# Refining a minibinder against Q56419, replacement by replacement

The binder covers a mixed surface on its target, the protein with UniProt accession Q56419. Helices near the target's N terminus present leucines and valines among charged side chains, while neighboring loops offer arginines and proline. The binder is a helical miniprotein of 104 residues.

Target sequence: MEGRTLEEVQEEVFKRHGVLVPKKELEDLAKALEEAGLLLTEKVEARLKEEEEKLKRERPMRLAGLSYPEGEREARAFLEAFRASYPGEGEEARVLLMPHLEPSRVPEVYGAALAALEKTPPPERIYLVGVAHRPLKEKAAALPVPFQTPFGPALPDLPALQALDALLPFELFNTPLAFREEHSLELPLFFLKGRFPEARVLPLLVARRSPELGEALKVVLRDFPGLLVLAVDLSHVGPRFGDTPLTRTLAEEARRRDLGFLERLAEGEPEAALAFLGANPTRIDGVEVVASLLPLLRERKGKVLAHRLDLEAPTLSAVGAGTLVL

Starting binder sequence: SMEEKIRELAEKLAKLAQELAELVAQGADPEEIEKKMEEFIRVVLELYELTKEMNNPEAEYWLEMTIELVWEFLDAFEEGNVEDAVERLLYIAEAAEFLAEALS

Predicted complex (target, then binder):
Amino acid sequence: MEGRTLEEVQEEVFKRHGVLVPKKELEDLAKALEEAGLLLTEKVEARLKEEEEKLKRERPMRLAGLSYPEGEREARAFLEAFRASYPGEGEEARVLLMPHLEPSRVPEVYGAALAALEKTPPPERIYLVGVAHRPLKEKAAALPVPFQTPFGPALPDLPALQALDALLPFELFNTPLAFREEHSLELPLFFLKGRFPEARVLPLLVARRSPELGEALKVVLRDFPGLLVLAVDLSHVGPRFGDTPLTRTLAEEARRRDLGFLERLAEGEPEAALAFLGANPTRIDGVEVVASLLPLLRERKGKVLAHRLDLEAPTLSAVGAGTLVL
Amino acid sequence: SMEEKIRELAEKLAKLAQELAELVAQGADPEEIEKKMEEFIRVVLELYELTKEMNNPEAEYWLEMTIELVWEFLDAFEEGNVEDAVERLLYIAEAAEFLAEALS
Repeated sequence: MEGRTLEEVQEEVFKRHGVLVPKKELEDLAKALEEAGLLLTEKVEARLKEEEEKLKRERPMRLAGLSYPEGEREARAFLEAFRASYPGEGEEARVLLMPHLEPSRVPEVYGAALAALEKTPPPERIYLVGVAHRPLKEKAAALPVPFQTPFGPALPDLPALQALDALLPFELFNTPLAFREEHSLELPLFFLKGRFPEARVLPLLVARRSPELGEALKVVLRDFPGLLVLAVDLSHVGPRFGDTPLTRTLAEEARRRDLGFLERLAEGEPEAALAFLGANPTRIDGVEVVASLLPLLRERKGKVLAHRLDLEAPTLSAVGAGTLVL
Repeated sequence: SMEEKIRELAEKLAKLAQELAELVAQGADPEEIEKKMEEFIRVVLELYELTKEMNNPEAEYWLEMTIELVWEFLDAFEEGNVEDAVERLLYIAEAAEFLAEALS
């Protein structure tokens, strides 16, 4: 694998999508756009600027009707179905690690998170830390506005967010557009808001390792106690992620890596968990979040409640998801 | 240096993403779009290989984001969702600029 040529990588990219849209489909698209006679780049930029202004007031649902139901009644039934997919009991969490992968692909992993929330006293606030899938201007960001859910708006904890901002060497409220499509916040928030309808939220994204964020959060959590949620996925393997096609052996290795990582976190040894990944290189979605939050994870012992390596047969790829309580 | 080469390719990628966004947005000739697309993808793959050898976590982060955005762009493009396709290219250009900045 380490000696794979550029041509071999190019071939795998090309095989997934034919690399480029077939010529006929490209021709049909080009003809439709030619008739419009507009410079869509300027239109897209103007729309994004308008969306950015709206995001300064609220963050609307983007995945309702796609990943979870739009109506409140159906959304509550959806929560119950997910809880039922995990037959075990949860544990009280002060820190919860849960996925942000499409819920229908790992229902028992989300069900384990719901089981943990059942054992957790309703918090005054939730520190929800996701993974930025769009560029941030800084290493981390927050959006201090209501996030809409089928269960009503998740209101921001403005005093806690302002206290956090004051402790950071960079402006925390720096990239509203990065939140517009951010499923690593929206998907976990659906489950969290459904269980804790009165909790306020600190919606946070990490792009790059920020030790400053972890130190600042340790201070803020002392003064503004709440539930810390790491909304992260685990191993990413296969051609969808620029890797070789998934085999049984590679899947077993990915599972062992995910569990080894989670188990070390459960032992209160987050540095050892990161070192374990350095010795077993692969993509894990949550590495930057864990690396940023070390002060909050040290010496917190807990339990792995669930894990699944979600296989994508058409792409010969997989994504790991887990639920960990600390 | 290797870092200077990668920085220059990242700057080229940012320019290519913007140019491709313009071609797609204007409904340019399919052969012109295809040619630009091939150049764009070749630069992405070249950057991916070179950055892996650098062992630079920040550069790897920006490149991994770029790769995910490229897949999102291709999906949007195949679906004929022109506005989403152009939007993804603008994000790719931004990520490539941050990659270049990480190497300055």

No experiment stands behind the structures or binding outcomes here; all are predictions. Each variant is made from and compared with the parent, meaning the best design so far.

## V86S

The binder bearing V86S is predicted to underperform the parent. Val86, in binder helix 4, rests against target Val44. Serine is smaller and polar, and the variant cannot be placed reliably on the target. The likely cost is the loss of a hydrophobic contact that a hydroxyl group would replace poorly. Val86 stays.

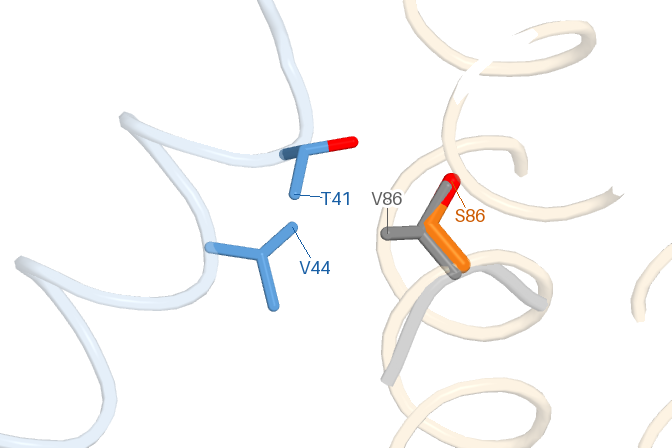
V86S beside target Thr41 and Val44, with the old side chain in gray, the new one in orange and target residues in blue. Each close-up shows one of several predicted models, with close polar atoms joined by dashes; only those that persist from model to model count as bonds in the text.

## R88L and F98R

Together, R88L and F98R push predicted binding downward. In helix 4, binder Arg88 forms a salt bridge with target Glu181, despite lying near the target's positive Arg134 and Arg180. Binder Phe98 covers target Pro135 and Leu136.

The variant has no dependable modelled arrangement. Losing the salt bridge could hurt, as could putting a charge on a nonpolar patch, but the pair does not separate these effects. Neither replacement is kept.

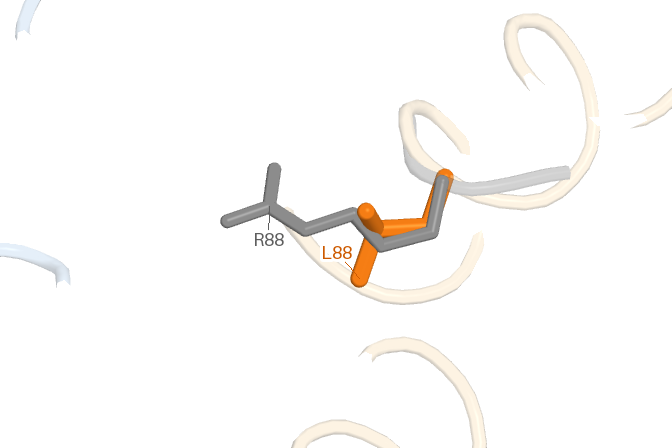
R88L, with the old binder laid onto the new pose and no target residue near enough to draw.

## E60D

For E60D, the computed effect on binding is neutral. Glu60, in binder helix 3, has no consistent target partner, and aspartate keeps its charge on a shorter side chain. That may explain the tolerance, although the variant's placement is uncertain. The parent is unchanged.

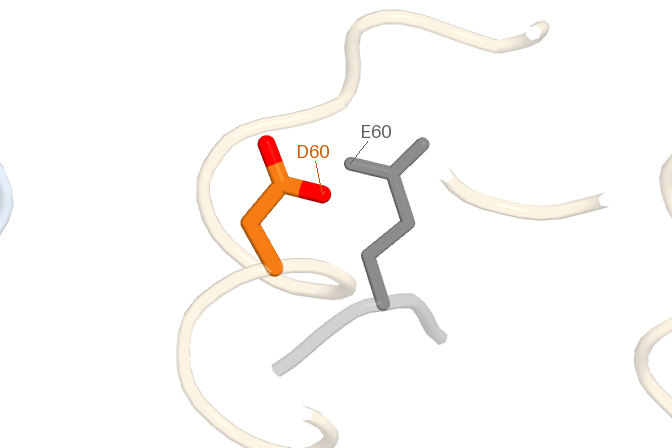
E60D, with no target residue near enough to draw.

## V24A and I33L

Carrying V24A and I33L, the modelled complex appears about as stable as the parent. Val24 in binder helix 1 only grazes target Leu33, whereas alanine settles against it. In helix 2, binder Ile33 has no steady partner, but its leucine replacement meets target Ala30 and Leu33.

The binder shifts, gaining backbone hydrogen bonds to target Leu38 and Leu39 while losing contacts at target Ala207 and Arg208, among other changes. Gains and losses may cancel, and the pair is set aside.

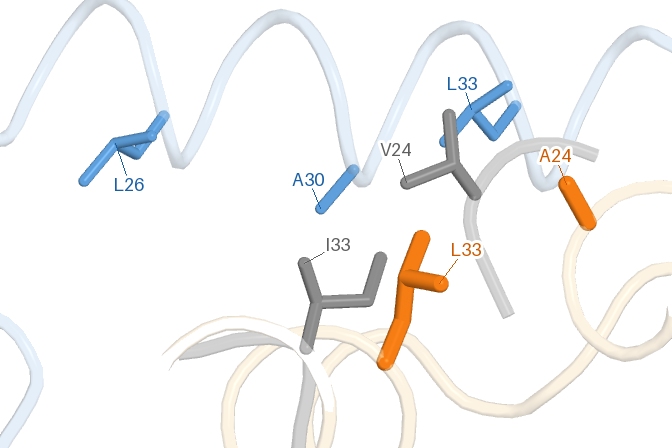
V24A and I33L with target Leu26, Ala30 and Leu33.

## V24A and E60D

The binder bearing V24A and E60D is predicted to outperform the parent. Binder Ala24 again nestles against target Leu33, and Asp60 lightly brushes target Arg283. In the shifted complex, binder Ala25 gains a backbone hydrogen bond with target Leu38, while binder Glu64 loses its salt bridge to target Arg283.

A smaller residue at position 24 may let helix 1 approach more closely. Yet V24A brings no gain alongside I33L, and E60D brings none alone, so the benefit may depend on the combination. This variant becomes the parent.

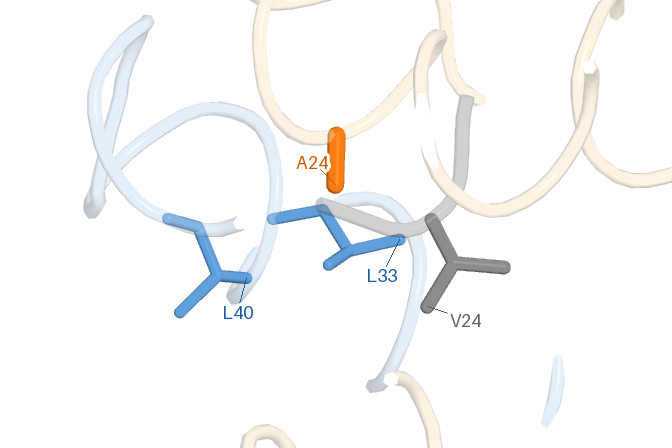
V24A with target Leu33 and Leu40.

## A24W and E72W

A24W and E72W drive predicted binding sharply downward. In the parent, binder Ala24 fits against target Leu33, and Glu72 in helix 3 pairs with target Arg134. With both tryptophans, no reliable arrangement emerges. Crowding at the first site and a lost salt bridge at the second are both plausible causes. The pair is dropped.

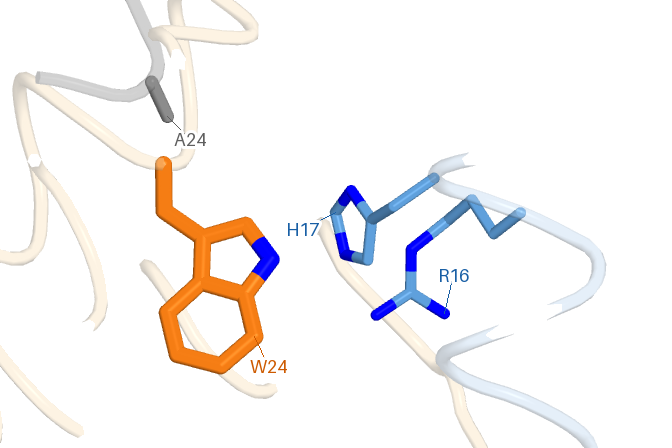
A24W with target Arg16 and His17, the old binder laid onto the new pose.

## E64Q

The predicted effect of E64Q on binding is neutral. Glu64, in binder helix 3, lies against target Arg283 and near the negative target Asp285. Glutamine preserves the arginine contact and removes the like-charge pairing, but binder Ala25 loses its backbone hydrogen bond to target Leu38. Any local relief may be offset elsewhere, and the parent stands.

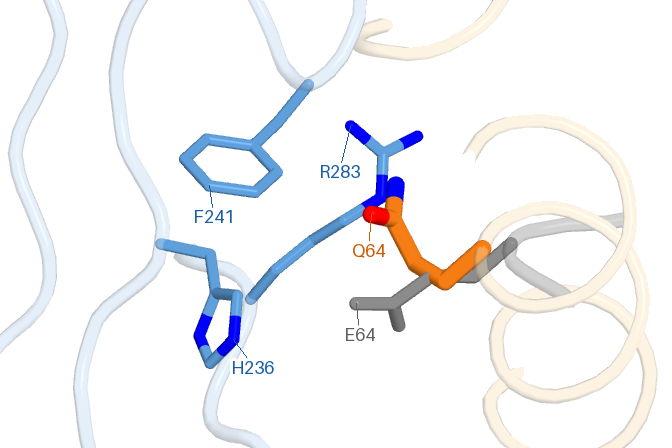
E64Q with target His236, Phe241 and Arg283.

## K52R

With K52R, the modelled complex looks as stable as the parent. Lys52 sits in a binder loop without a lasting target contact, whereas arginine reaches target Leu6 and Thr244. Extra contacts need not improve a design, perhaps because restraining a long, flexible side chain has its own cost. Lys52 stays.

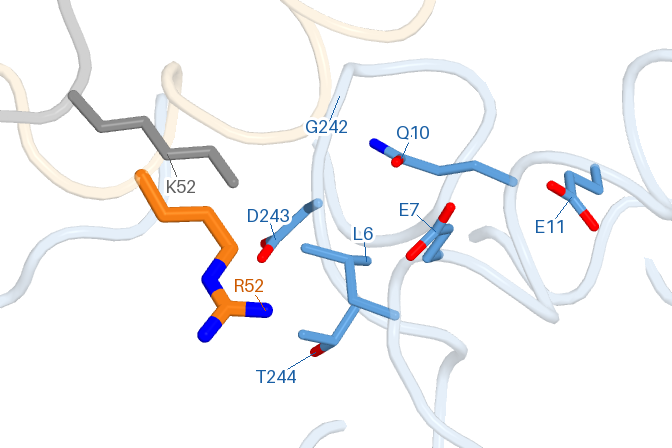
K52R with nearby target residues including Leu6, Gln10, Asp243 and Thr244.

## E78R

The binder with E78R is expected to bind better than the parent. Glu78, in binder helix 3, sits close to target Glu25, where like charges should repel. Arginine forms a salt bridge with that same residue. The binder also shifts, bringing its Tyr48 against target Asp243 and Arg283. Turning repulsion into attraction is the simplest reading of the gain, and E78R is carried forward.

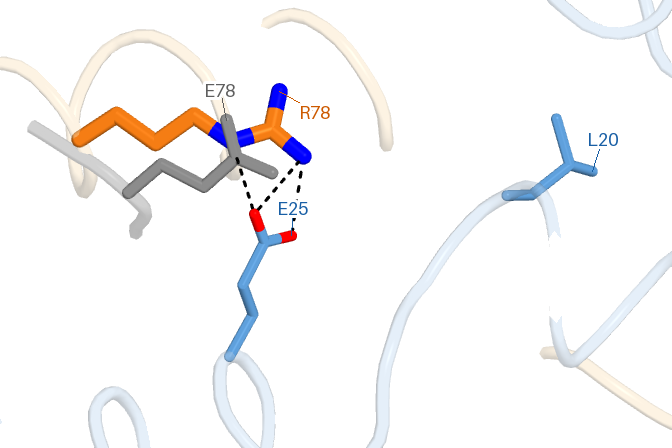
E78R with target Leu20 and Glu25.

## L45Q

Basically, L45Q lowers predicted binding. Leu45, in binder helix 2, leans on target His17. Glutamine instead meets target Val19 and Leu20 in a shifted complex, and binder Tyr48 loses its contacts with target Asp243 and Arg283. A polar amide probably suits these greasy neighbors poorly, and the displacement may add to the cost. Leu45 is retained.

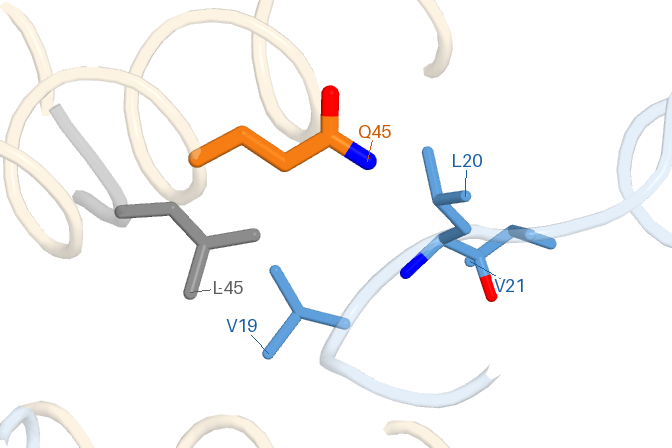
L45Q with target Val19, Leu20 and Val21, the old binder laid onto the new pose.

## L74M

For L74M, the computed verdict is unfavorable. Leu74, in binder helix 3, contacts target Val21, and methionine keeps that partner while also reaching target Leu29. However, the binder moves, and its Tyr48 again leaves target Asp243 and Arg283. The longer side chain may gain local reach at the expense of overall fit. Leu74 stays.

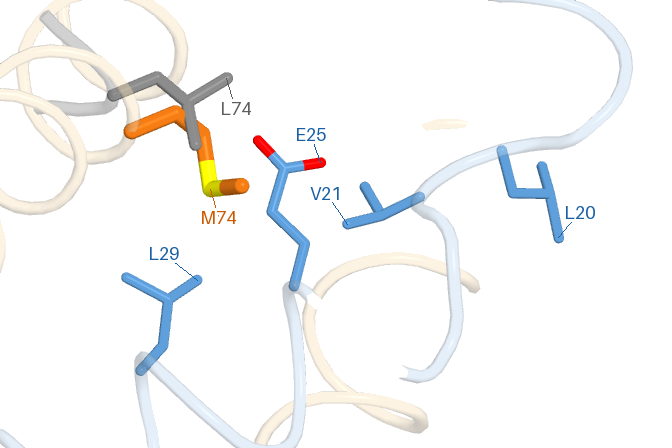
L74M with target Leu20, Val21, Glu25 and Leu29.

## Q26D

Carrying Q26D, the complex is predicted to be about as stable as the parent. Gln26, in binder helix 1, has no regular partner, and aspartate only skims target Leu38. Elsewhere, binder Glu38 gains a salt bridge with target Lys23, while binder Asp29 nears the like-charged target Glu34. Position 26 seems peripheral, and the replacement is not kept.

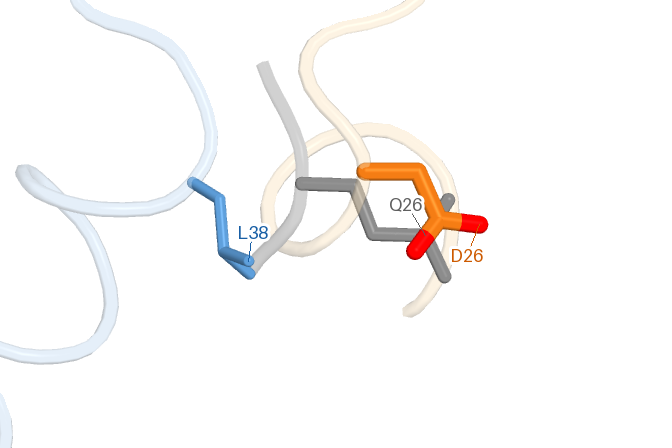
Q26D with target Leu38.

## E64Q alongside binder Arg78

Now made in a parent containing Arg78, the E64Q variant is predicted to perform like that parent. Binder Glu64 touches target Arg283; glutamine also hydrogen-bonds to it and reaches target Phe241. Meanwhile, target Asp243 loses its contact with binder Tyr48 and its salt bridge with binder Lys52. The exchange appears even, and the parent remains.

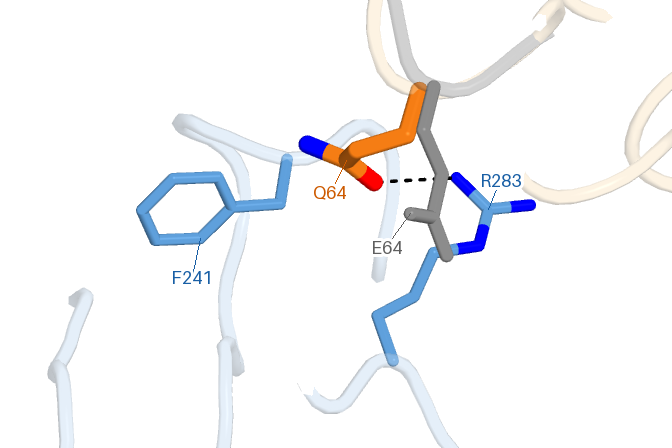
E64Q with target Phe241 and Arg283.

## E64Q and L90M

E64Q and L90M nudge predicted binding slightly upward. Binder position 64 keeps its contact with target Arg283, and Met90 in helix 4, like the leucine before it, only brushes target Val44 and Glu45. New contacts join binder Leu45 to target Val13 and binder Glu49 to target Val9.

Since E64Q alone is neutral on this parent, the small gain probably needs L90M, although the contacts at position 90 do not explain it. Both replacements enter the parent.

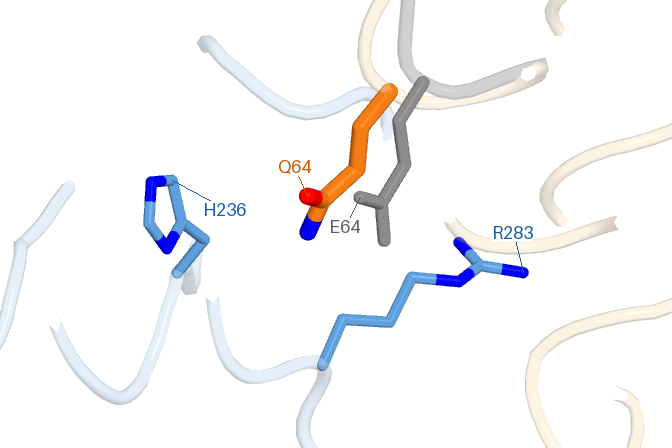
E64Q with target His236 and Arg283.

## Y91E

The prediction for Y91E is strongly unfavorable. Tyr91, in binder helix 4, lies across target Arg134 and Pro135, while the glutamate variant yields no trustworthy placement. An acid might look like a good match for arginine, but the result suggests that this site depends on the broad surface of the aromatic ring. Tyr91 stays.

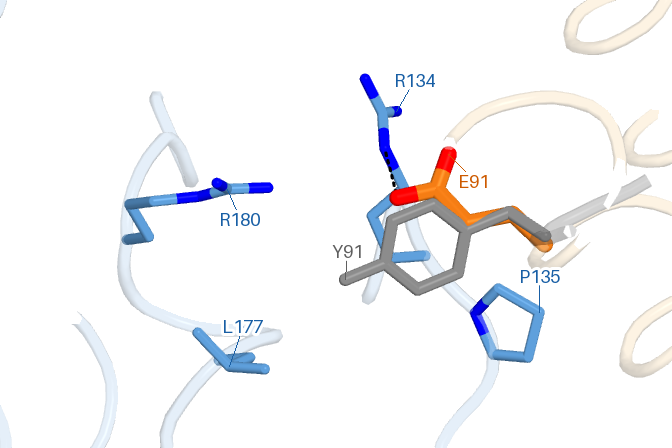
Y91E with target Arg134, Pro135, Leu177 and Arg180.

## T51D

Carrying T51D, the modelled complex appears more stable than the parent. Thr51, in a binder loop, grazes target Arg283, while aspartate has no persistent target contact, so local interactions do not explain the gain.

The effect may be indirect. Binder Ile33, Glu38 and Ile41 gain contacts with target Glu34, Leu6 and Leu26, respectively, as binder Tyr48 releases target Asp243. T51D is kept.

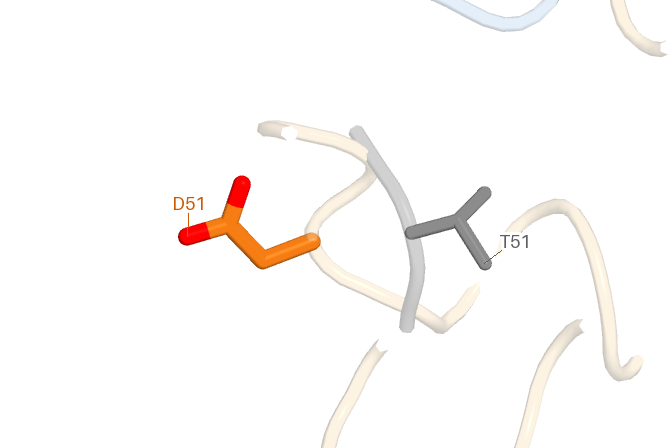
T51D, with the old binder laid onto the new pose and no target residue near enough to draw.

## The resulting design

The best design carries V24A, T51D, E60D, E64Q, E78R and L90M. It is predicted to bind far better than the starting binder, and its interface is modelled with confidence.

Final binder sequence: SMEEKIRELAEKLAKLAQELAELAAQGADPEEIEKKMEEFIRVVLELYELDKEMNNPEADYWLQMTIELVWEFLDAFREGNVEDAVERLMYIAEAAEFLAEALS

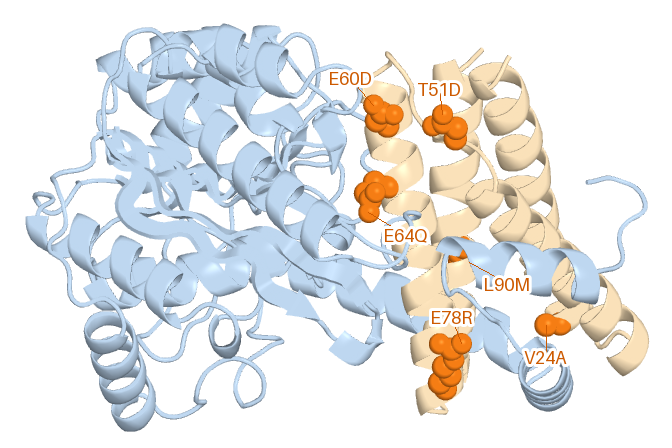
The whole final complex, with the target in pale blue, the binder in pale orange and side chains that differ from the start as orange spheres.

## What this target wants from a binder

The predictions favor hydrophobic side chains against the target's N-terminal helices. Binder Ile33, Met37 and Ile41 cover the stretch around target Leu26, Leu29 and Leu33, while binder Leu45 meets target Val13 and binder Val86 meets target Leu40 and Val44. On the loops, aromatic residues feature heavily: binder Trp62, Tyr91 and Phe98 gather around target Pro135, and binder Tyr48 and Trp71 hydrogen-bond to the backbone of target Pro239.

Around these patches, the predictions favor complementary charges. Binder Arg78 paired with target Glu25 has the most direct support. The final model also pairs binder Glu58 with target Arg208, binder Glu72 with target Arg134, and binder Glu83 and Glu87 with target Arg47. Binder Asp51 is favored, as is Ala24 together with Asp60, though their benefits may come through overall positioning.

The predictions argue against polar replacements at binder Leu45 and Val86, an acid in place of Tyr91, and methionine in place of Leu74. They also disfavor the pairs R88L with F98R and A24W with E72W. Extra local contacts often bring no predicted gain, so each replacement is best judged by its effect on the whole interface.